# Substitutions in a minibinder against a phage glutaredoxin domain

An arginine projects from a helix of the target, a glutaredoxin domain-containing protein from Caudoviricetes, offering a binder both a charged tip and a long stem to lie against.

Target sequence: MIHPQAVLYSNGSQESERAEQFLRSQNFEFTTYKLNHHFTQRAFEQEFGEDATYPQISIGSKHIGSLKETLQDLYLQRV

Starting minibinder, 71 residues: STEFERAADRIERRLARAFRDGSGSDDEIIYELVQLLDELLDALEDDEDDEEIQNLIDRAMKLLIEVLNSQ

The binder's second helix ran along target Lys68, Leu71, Gln72, Tyr75 and Leu76, while its third met the target's arginine, Arg18, together with Phe22, Ser25 and Gln26. All structures and changes in binding were computed, and none was measured experimentally. Each round began from, and was compared with, the best design so far, called the reference.

## Round 1: Tyr31Leu, Leu37Val and Gln71Asp

On the binder's second helix, Tyr31 rested against target Leu76 and Leu37 grazed target Leu71. The binder's terminal Gln71 had no stable partner. The variant came out far behind in the prediction.

Leu31 and Val37 preserved the old contacts and Asp71 remained free, but binder Val34 lost target Gln72. So small a change does little to explain the setback.

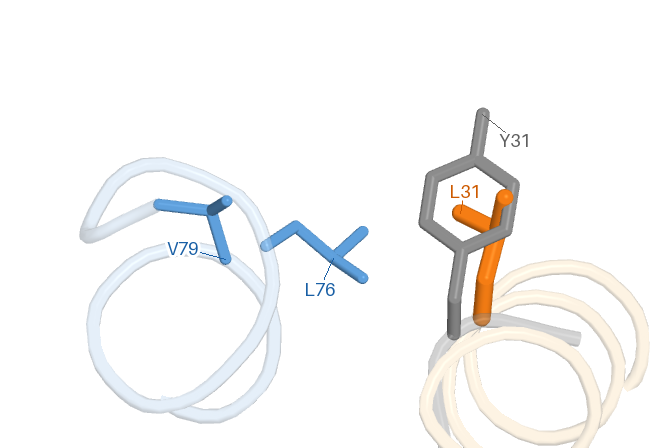
Tyr31Leu near target Leu76 and Val79, with the old side chain in gray, the new one in orange and target residues in blue. These views use one predicted model apiece and draw its polar contacts as dashes; the text counts only contacts that most of the models share.

## Round 2: Tyr31Glu, Leu64Phe and Leu68Gly

Binder Tyr31, beside target Leu76, was replaced along with two third-helix leucines. Leu64 had touched target Leu71, and Leu68 had spanned target Phe22, Gln26 and Tyr75. The prediction put this combination far behind.

The binder shifted, losing second-helix contacts with target Gln72 and Tyr75. Glu31 had no lasting partner, Phe64 only brushed target Ser25 and Gln26, and Gly68 scarcely reached that serine. Glycine removes a nonpolar side chain and tends to loosen helices, although any of the substitutions could have contributed.

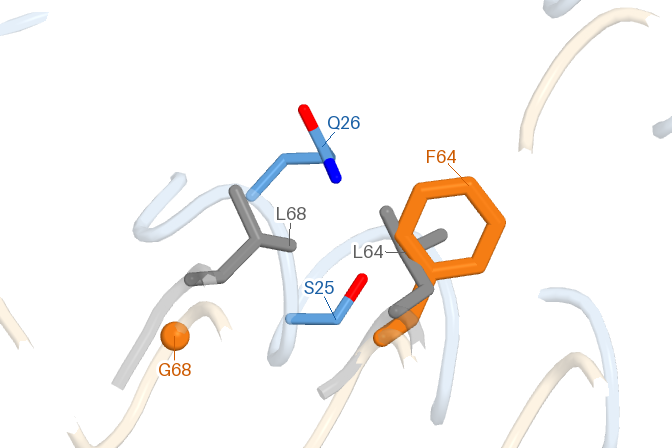
Leu68Gly and Leu64Phe near target Ser25 and Gln26, with the old binder laid onto the new pose.

## Round 3: Asp27Gln, Leu44Asn and Ile57Glu

In the binder, Asp27 just reached target Arg78, Leu44 lay against target Glu15, and Ile57 supported target Arg18. With all three replaced, the design fell far behind in the prediction.

No reliable binding arrangement emerged. Exchanging two nonpolar side chains for polar ones may have removed a surface on which the target's long side chains rested.

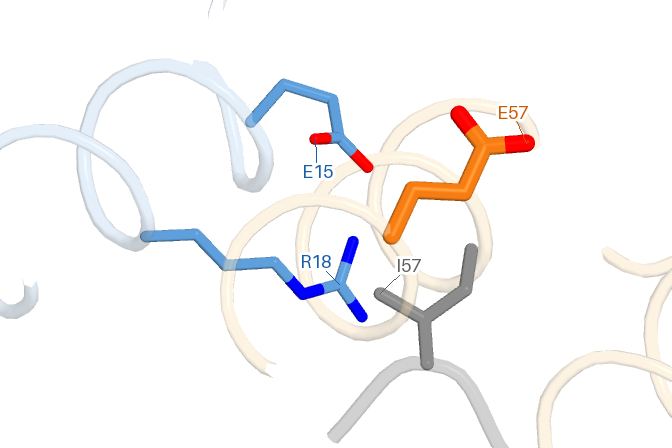
Ile57Glu near target Glu15 and Arg18, with the variant laid onto the reference pose.

## Round 4: Leu44Val, Asp58Glu and Leu64Val

Binder Asp58 formed a salt bridge with target Arg18, while binder Leu44 and Leu64 met target Glu15 and Leu71, respectively. The variant trailed the reference by a wide predicted margin.

Its position on the target was uncertain. Each substitution kept its chemical class, so geometry may have been responsible: glutamate reaches farther than aspartate, and valine is shorter than leucine and less suited to helices.

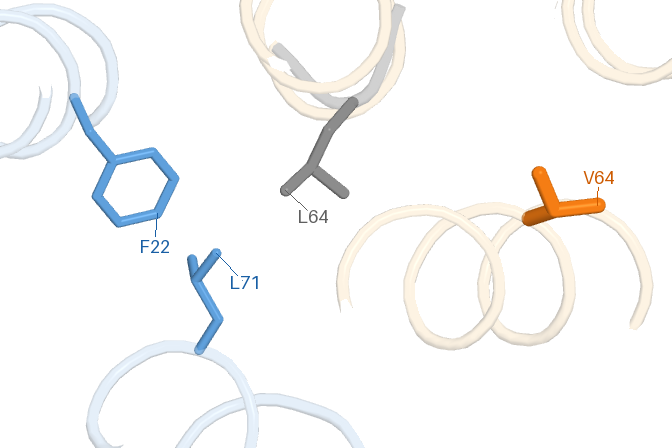
Leu64Val near target Phe22 and Leu71, with the variant laid onto the reference pose.

## Round 5: Leu44Glu, Asp58Lys and Leu64Phe

The same binder positions, facing target Glu15, Arg18 and Leu71, received different side chains. This design came out far behind in the prediction.

It could not be placed with confidence. Repulsion is a plausible cause, since the original arrangement would put Glu44 near target Glu15 and Lys58 near target Arg18, but the bulk of Phe64 may also have mattered.

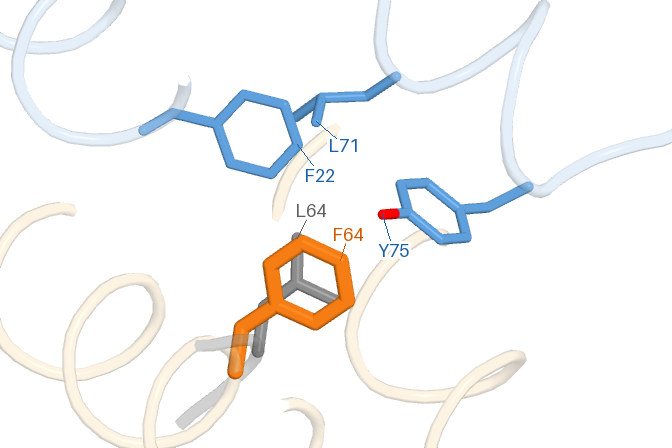
Leu64Phe with target Phe22, Leu71 and Tyr75.

## Round 6: Val34Tyr, Asp38Trp and Gln71Trp

Binder Val34 nestled among target Leu71, Gln72, Tyr75 and Leu76. Binder Asp38 touched target Lys68 and hydrogen-bonded to target Gln72, while binder Gln71 was free. The prediction placed the variant behind the reference.

Tyr34 retained only target Leu71 and Tyr75, Trp38 lay against target Gln72 and Tyr75 without the hydrogen bond, and Trp71 found no partner. Neighboring contacts rearranged, and binder Leu64 lost target Leu71. The rings at 34 and 38 may have been too large for the original fit.

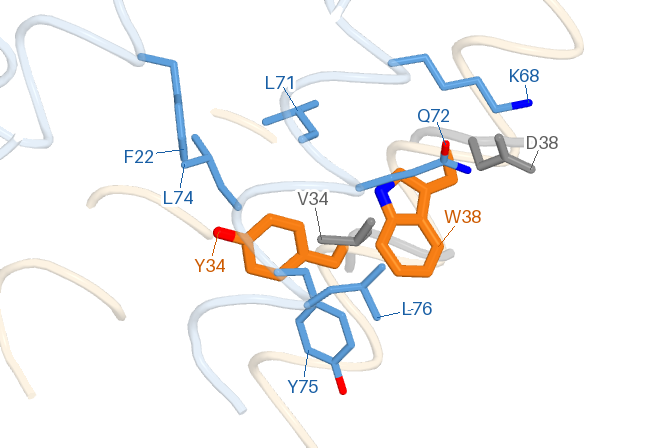
Val34Tyr and Asp38Trp with target Phe22, Lys68, Leu71, Gln72, Leu74, Tyr75 and Leu76.

## Round 7: Asp58Ser

Binder Asp58, the salt-bridge partner of target Arg18, was changed alone to a small neutral residue. The design dropped far behind in the prediction.

Ser58 still hydrogen-bonded to the arginine. Elsewhere, binder Leu37 gained target Leu71 and binder Leu68 lost target Phe22. A neutral hydrogen bond apparently could not replace the pairing of opposite charges.

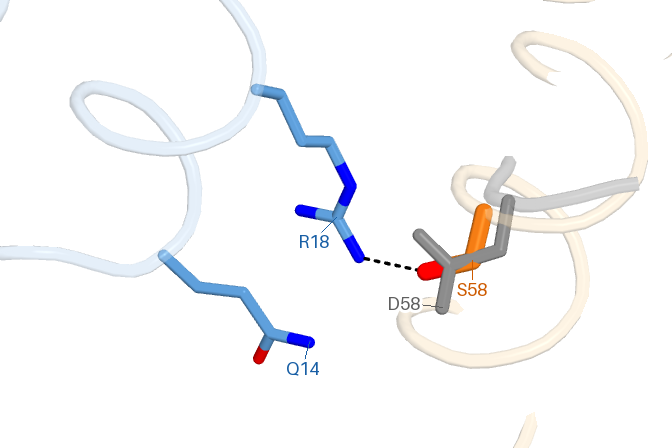
Asp58Ser with target Gln14 and Arg18.

## Round 8: Ile30Tyr, Gln35Glu and Asp42Ala

Along the binder's second helix, Ile30 leaned on target Tyr75, Gln35 skimmed target Leu76, and Asp42 formed a salt bridge with target Lys68. The computed result was far behind the reference.

No dependable model of the complex was obtained. Alanine cannot form the salt bridge, and Tyr30 might crowd the target's tyrosine, but their effects could not be separated from that of Glu35.

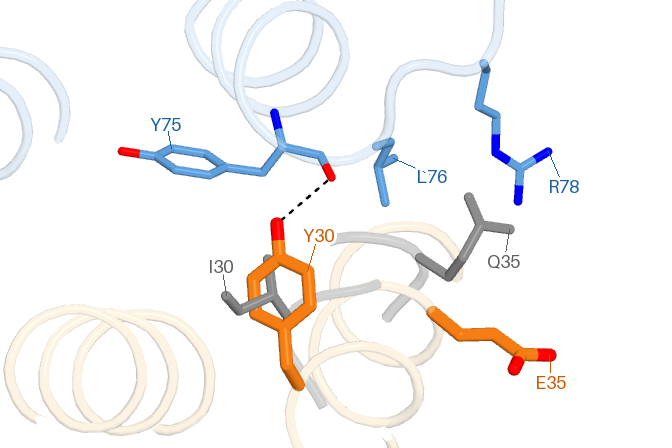
Ile30Tyr and Gln35Glu with target Tyr75, Leu76 and Arg78.

## Round 9: Leu41Phe

Leu41, on the binder's second helix, touched only target Lys68. With phenylalanine there, the design came out ahead in the prediction and became the reference.

Phe41 kept that contact and also reached target Glu15 and Leu67, although binder Leu68 lost target Phe22. The larger ring probably filled space between two target helices that leucine had left open.

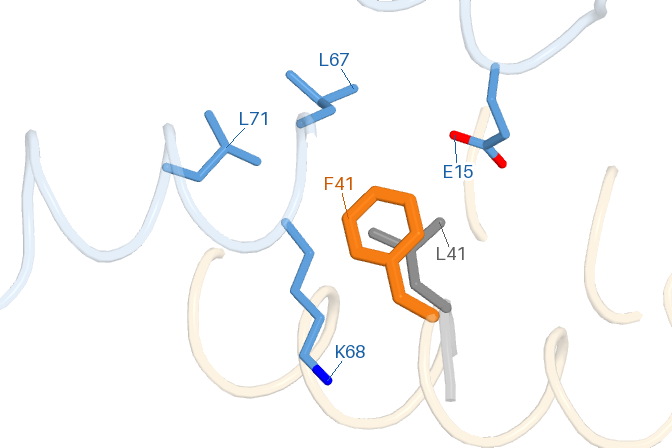
Leu41Phe with target Glu15, Leu67, Lys68 and Leu71.

## Round 10: Gln54Asn

Gln54, on the binder's third helix, hydrogen-bonded to target Arg18 through both backbone and side-chain interactions. Shortening it left the design about level in the prediction, and the reference kept glutamine.

Asn54 made the same bonds, suggesting that an amide served at either length.

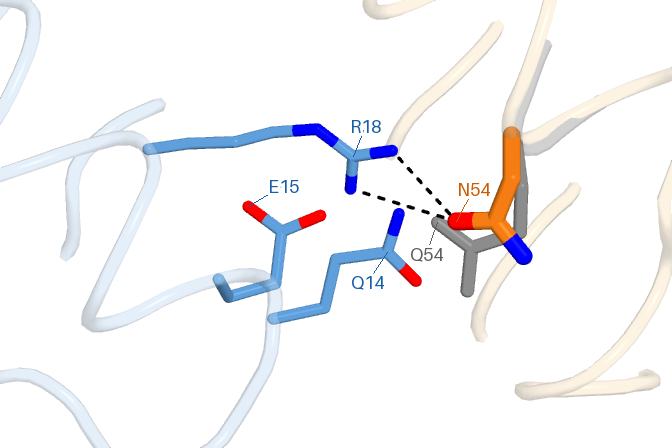
Gln54Asn with target Gln14, Glu15 and Arg18.

## Round 11: Tyr31Ile, Val34Ile and Asp42Trp

In the binder, Tyr31 touched target Leu76, Val34 sat among target Leu71, Gln72, Tyr75 and Leu76, and Asp42 paired with target Lys68. The substitutions left the design far behind in the prediction.

Ile31 held its contact, but Ile34 lost target Leu71 and Gln72, and Trp42 made no lasting contact. The missing salt bridge, a poorer fit at 34, or both could account for the decline.

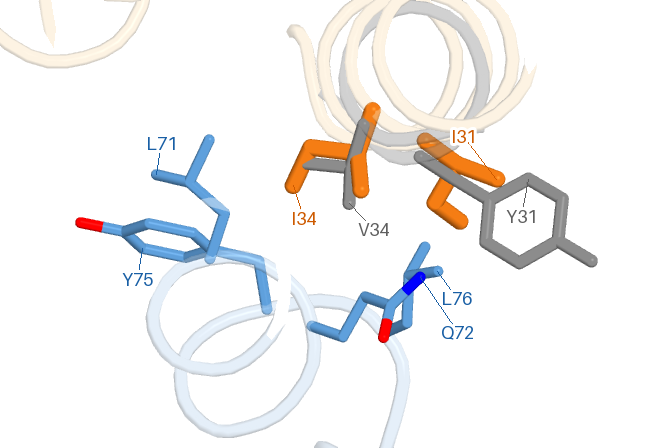
Val34Ile and Tyr31Ile with target Leu71, Gln72, Tyr75 and Leu76.

## Round 12: Tyr31Lys

The ring of binder Tyr31, lying against target Leu76, gave way to a flexible, charged side chain. The prediction was essentially unchanged, and the reference stood.

Lys31 still touched the leucine, presumably through its hydrocarbon stem. This contact did not seem to require an aromatic ring.

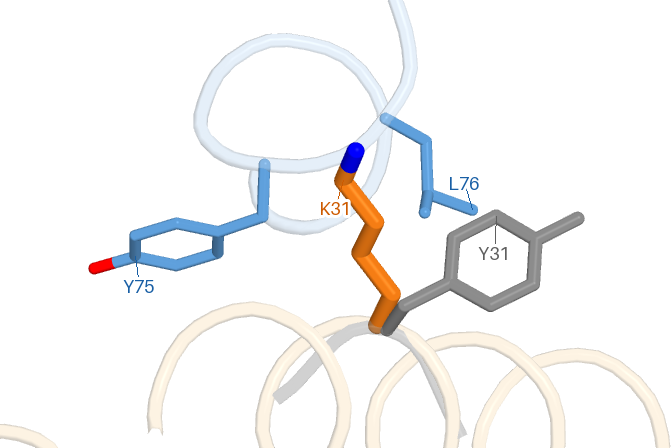
Tyr31Lys with target Tyr75 and Leu76.

## Round 13: Gln54Leu

Binder Gln54, hydrogen-bonded to target Arg18, was exchanged for a nonpolar residue of similar size. In the prediction, the variant finished far behind.

Leu54 only grazed target Gln14 and Arg18, and the hydrogen bonds disappeared, although binder Met61 now met the arginine. Because asparagine had been tolerated, the amide group was probably what mattered.

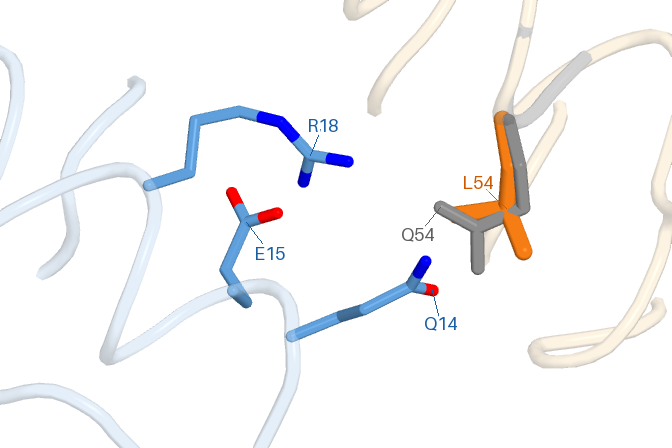
Gln54Leu with target Gln14, Glu15 and Arg18.

## Round 14: Asp38Phe, Gln54Glu and Leu68Glu

In this reference, binder Asp38 formed a salt bridge with target Lys68 and a hydrogen bond with target Gln72. Binder Gln54 bonded to target Arg18, and binder Leu68 lay against target Gln26 and Tyr75. The variant came out far behind in the prediction.

Its placement was too uncertain to reveal contacts. Phe38 could not reproduce the polar bonds, and Glu68 put a charge where leucine had fitted, so the result need not mean that Glu54 was harmful.

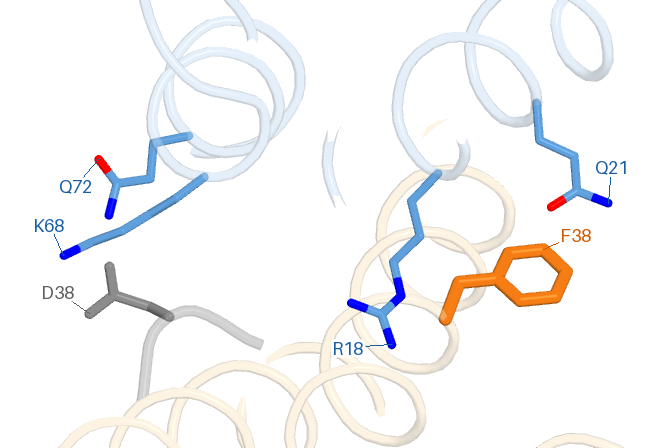
Asp38Phe with target Arg18, Gln21, Lys68 and Gln72, the variant laid onto the reference pose.

## Round 15: Met61Phe

Met61, on the binder's third helix, fitted against target Phe22 and Leu67. Phenylalanine put the design behind in the prediction.

Phe61 kept both partners and added target Arg18 and Gln21, while binder Gln35 and Ile65 gained target Leu76 and Gln21, respectively. These gains do not explain the outcome, though flexible methionine may have fitted with less strain.

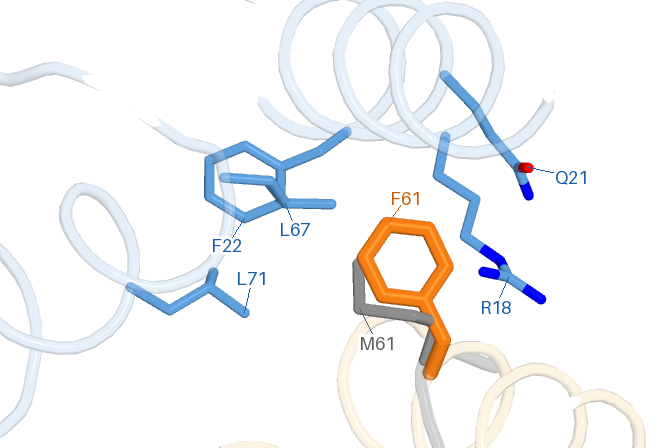
Met61Phe with target Arg18, Gln21, Phe22, Leu67 and Leu71.

## Round 16: Tyr31Lys, Asp38Thr and Glu48Pro

Binder Tyr31 touched target Leu76, binder Asp38 bonded to target Lys68 and Gln72, and Glu48 lay in a binder loop without a stable target partner. The variant moved ahead in the prediction, and all three substitutions joined Phe41 in the reference.

Lys31 kept its contact. Thr38 gave up the salt bridge but rested against the target lysine and retained the hydrogen bond to the glutamine. Binder Glu45 now paired with that lysine. Pro48 stayed clear of the target and may have stiffened the loop. Tyr31Lys alone had been neutral, which points toward the other substitutions without distinguishing them.

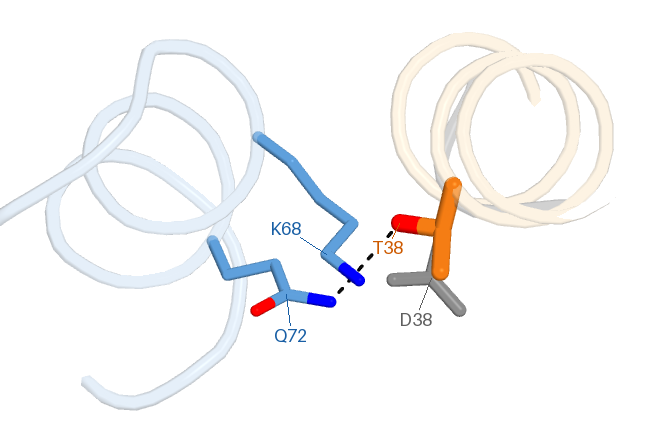
Asp38Thr with target Lys68 and Gln72.

## Round 17: Ser23Glu, Glu45Ala and Gln54Asn

Ser23 occupied a binder loop with no regular target contact, binder Glu45 paired with target Lys68, and binder Gln54 bonded to target Arg18. The variant roughly tied in the prediction and was not carried forward.

Glu23 and Ala45 had no steady partners, Asn54 preserved the hydrogen bonds, and binder Leu44 regained target Glu15. Either the lost salt bridge mattered little or other changes offset it.

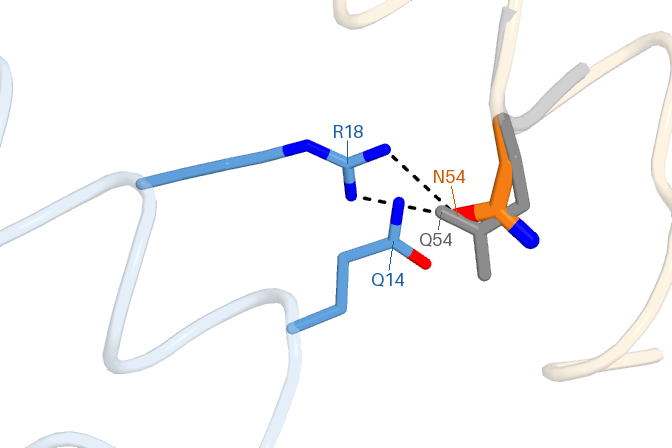
Gln54Asn with target Gln14 and Arg18.

## Round 18: Glu45Ala

Binder Glu45, paired with target Lys68, was now replaced alone. The design came out about even with the reference in the prediction and was not adopted.

Ala45 made no stable contact. The salt bridge therefore appeared dispensable, perhaps because binder Asp42 also paired with the lysine, and was unlikely to explain the gain in round 16.

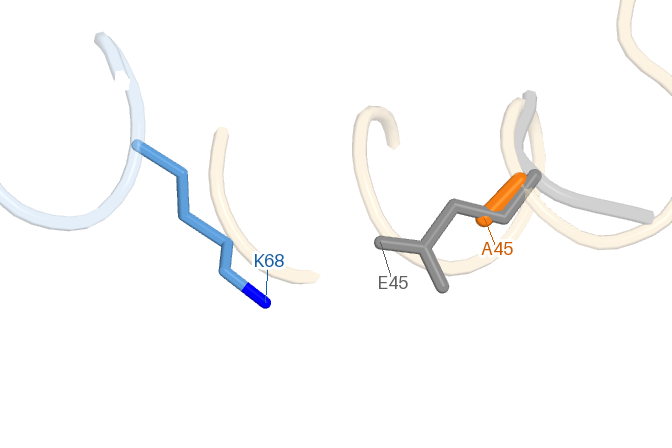
Glu45Ala with target Lys68.

## The final design: Tyr31Lys, Asp38Thr, Leu41Phe and Glu48Pro

The design from round 16 was the best overall, coming out ahead of the start with a confidently predicted interface.

Final sequence: STEFERAADRIERRLARAFRDGSGSDDEIIKELVQLLTELFDALEDDPDDEEIQNLIDRAMKLLIEVLNSQ

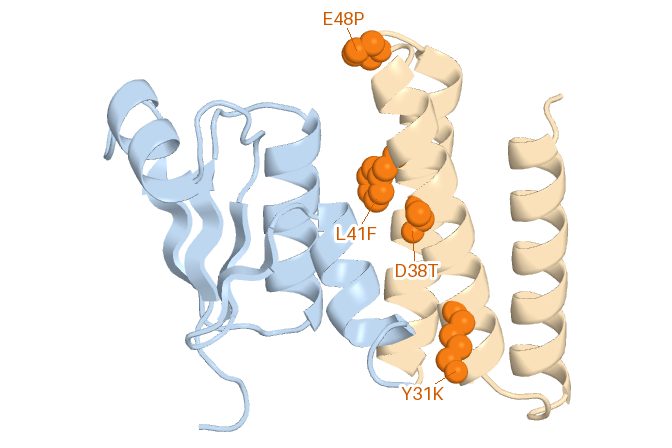
The whole final complex, with the target in pale blue, the binder in pale orange and side chains that differ from the start as orange spheres.

## What this target wants from a binder

Around target Arg18, the predictions favored aspartate at binder position 58 and an amide, glutamine or asparagine, at 54. Serine at 58 and leucine at 54 each caused a large predicted loss alone. Near target Lys68 and Gln72, the preferred binders had a small hydrogen-bonding residue at 38 and kept Asp42, although neither position was changed alone.

Between these polar sites, the predictions favored closely fitted nonpolar side chains: phenylalanine at binder position 41, reaching target Glu15, Leu67 and Lys68, and methionine over phenylalanine at 61. Binder Ile30, Val34, Ile57, Leu64 and Leu68 extended this surface, though the evidence for keeping them came from combined substitutions. The binder tolerated lysine at 31 and alanine at 45. Designs that put bulky rings at 34 and 38, set like charges together, or stripped nonpolar side chains from the third helix all fell behind in the prediction.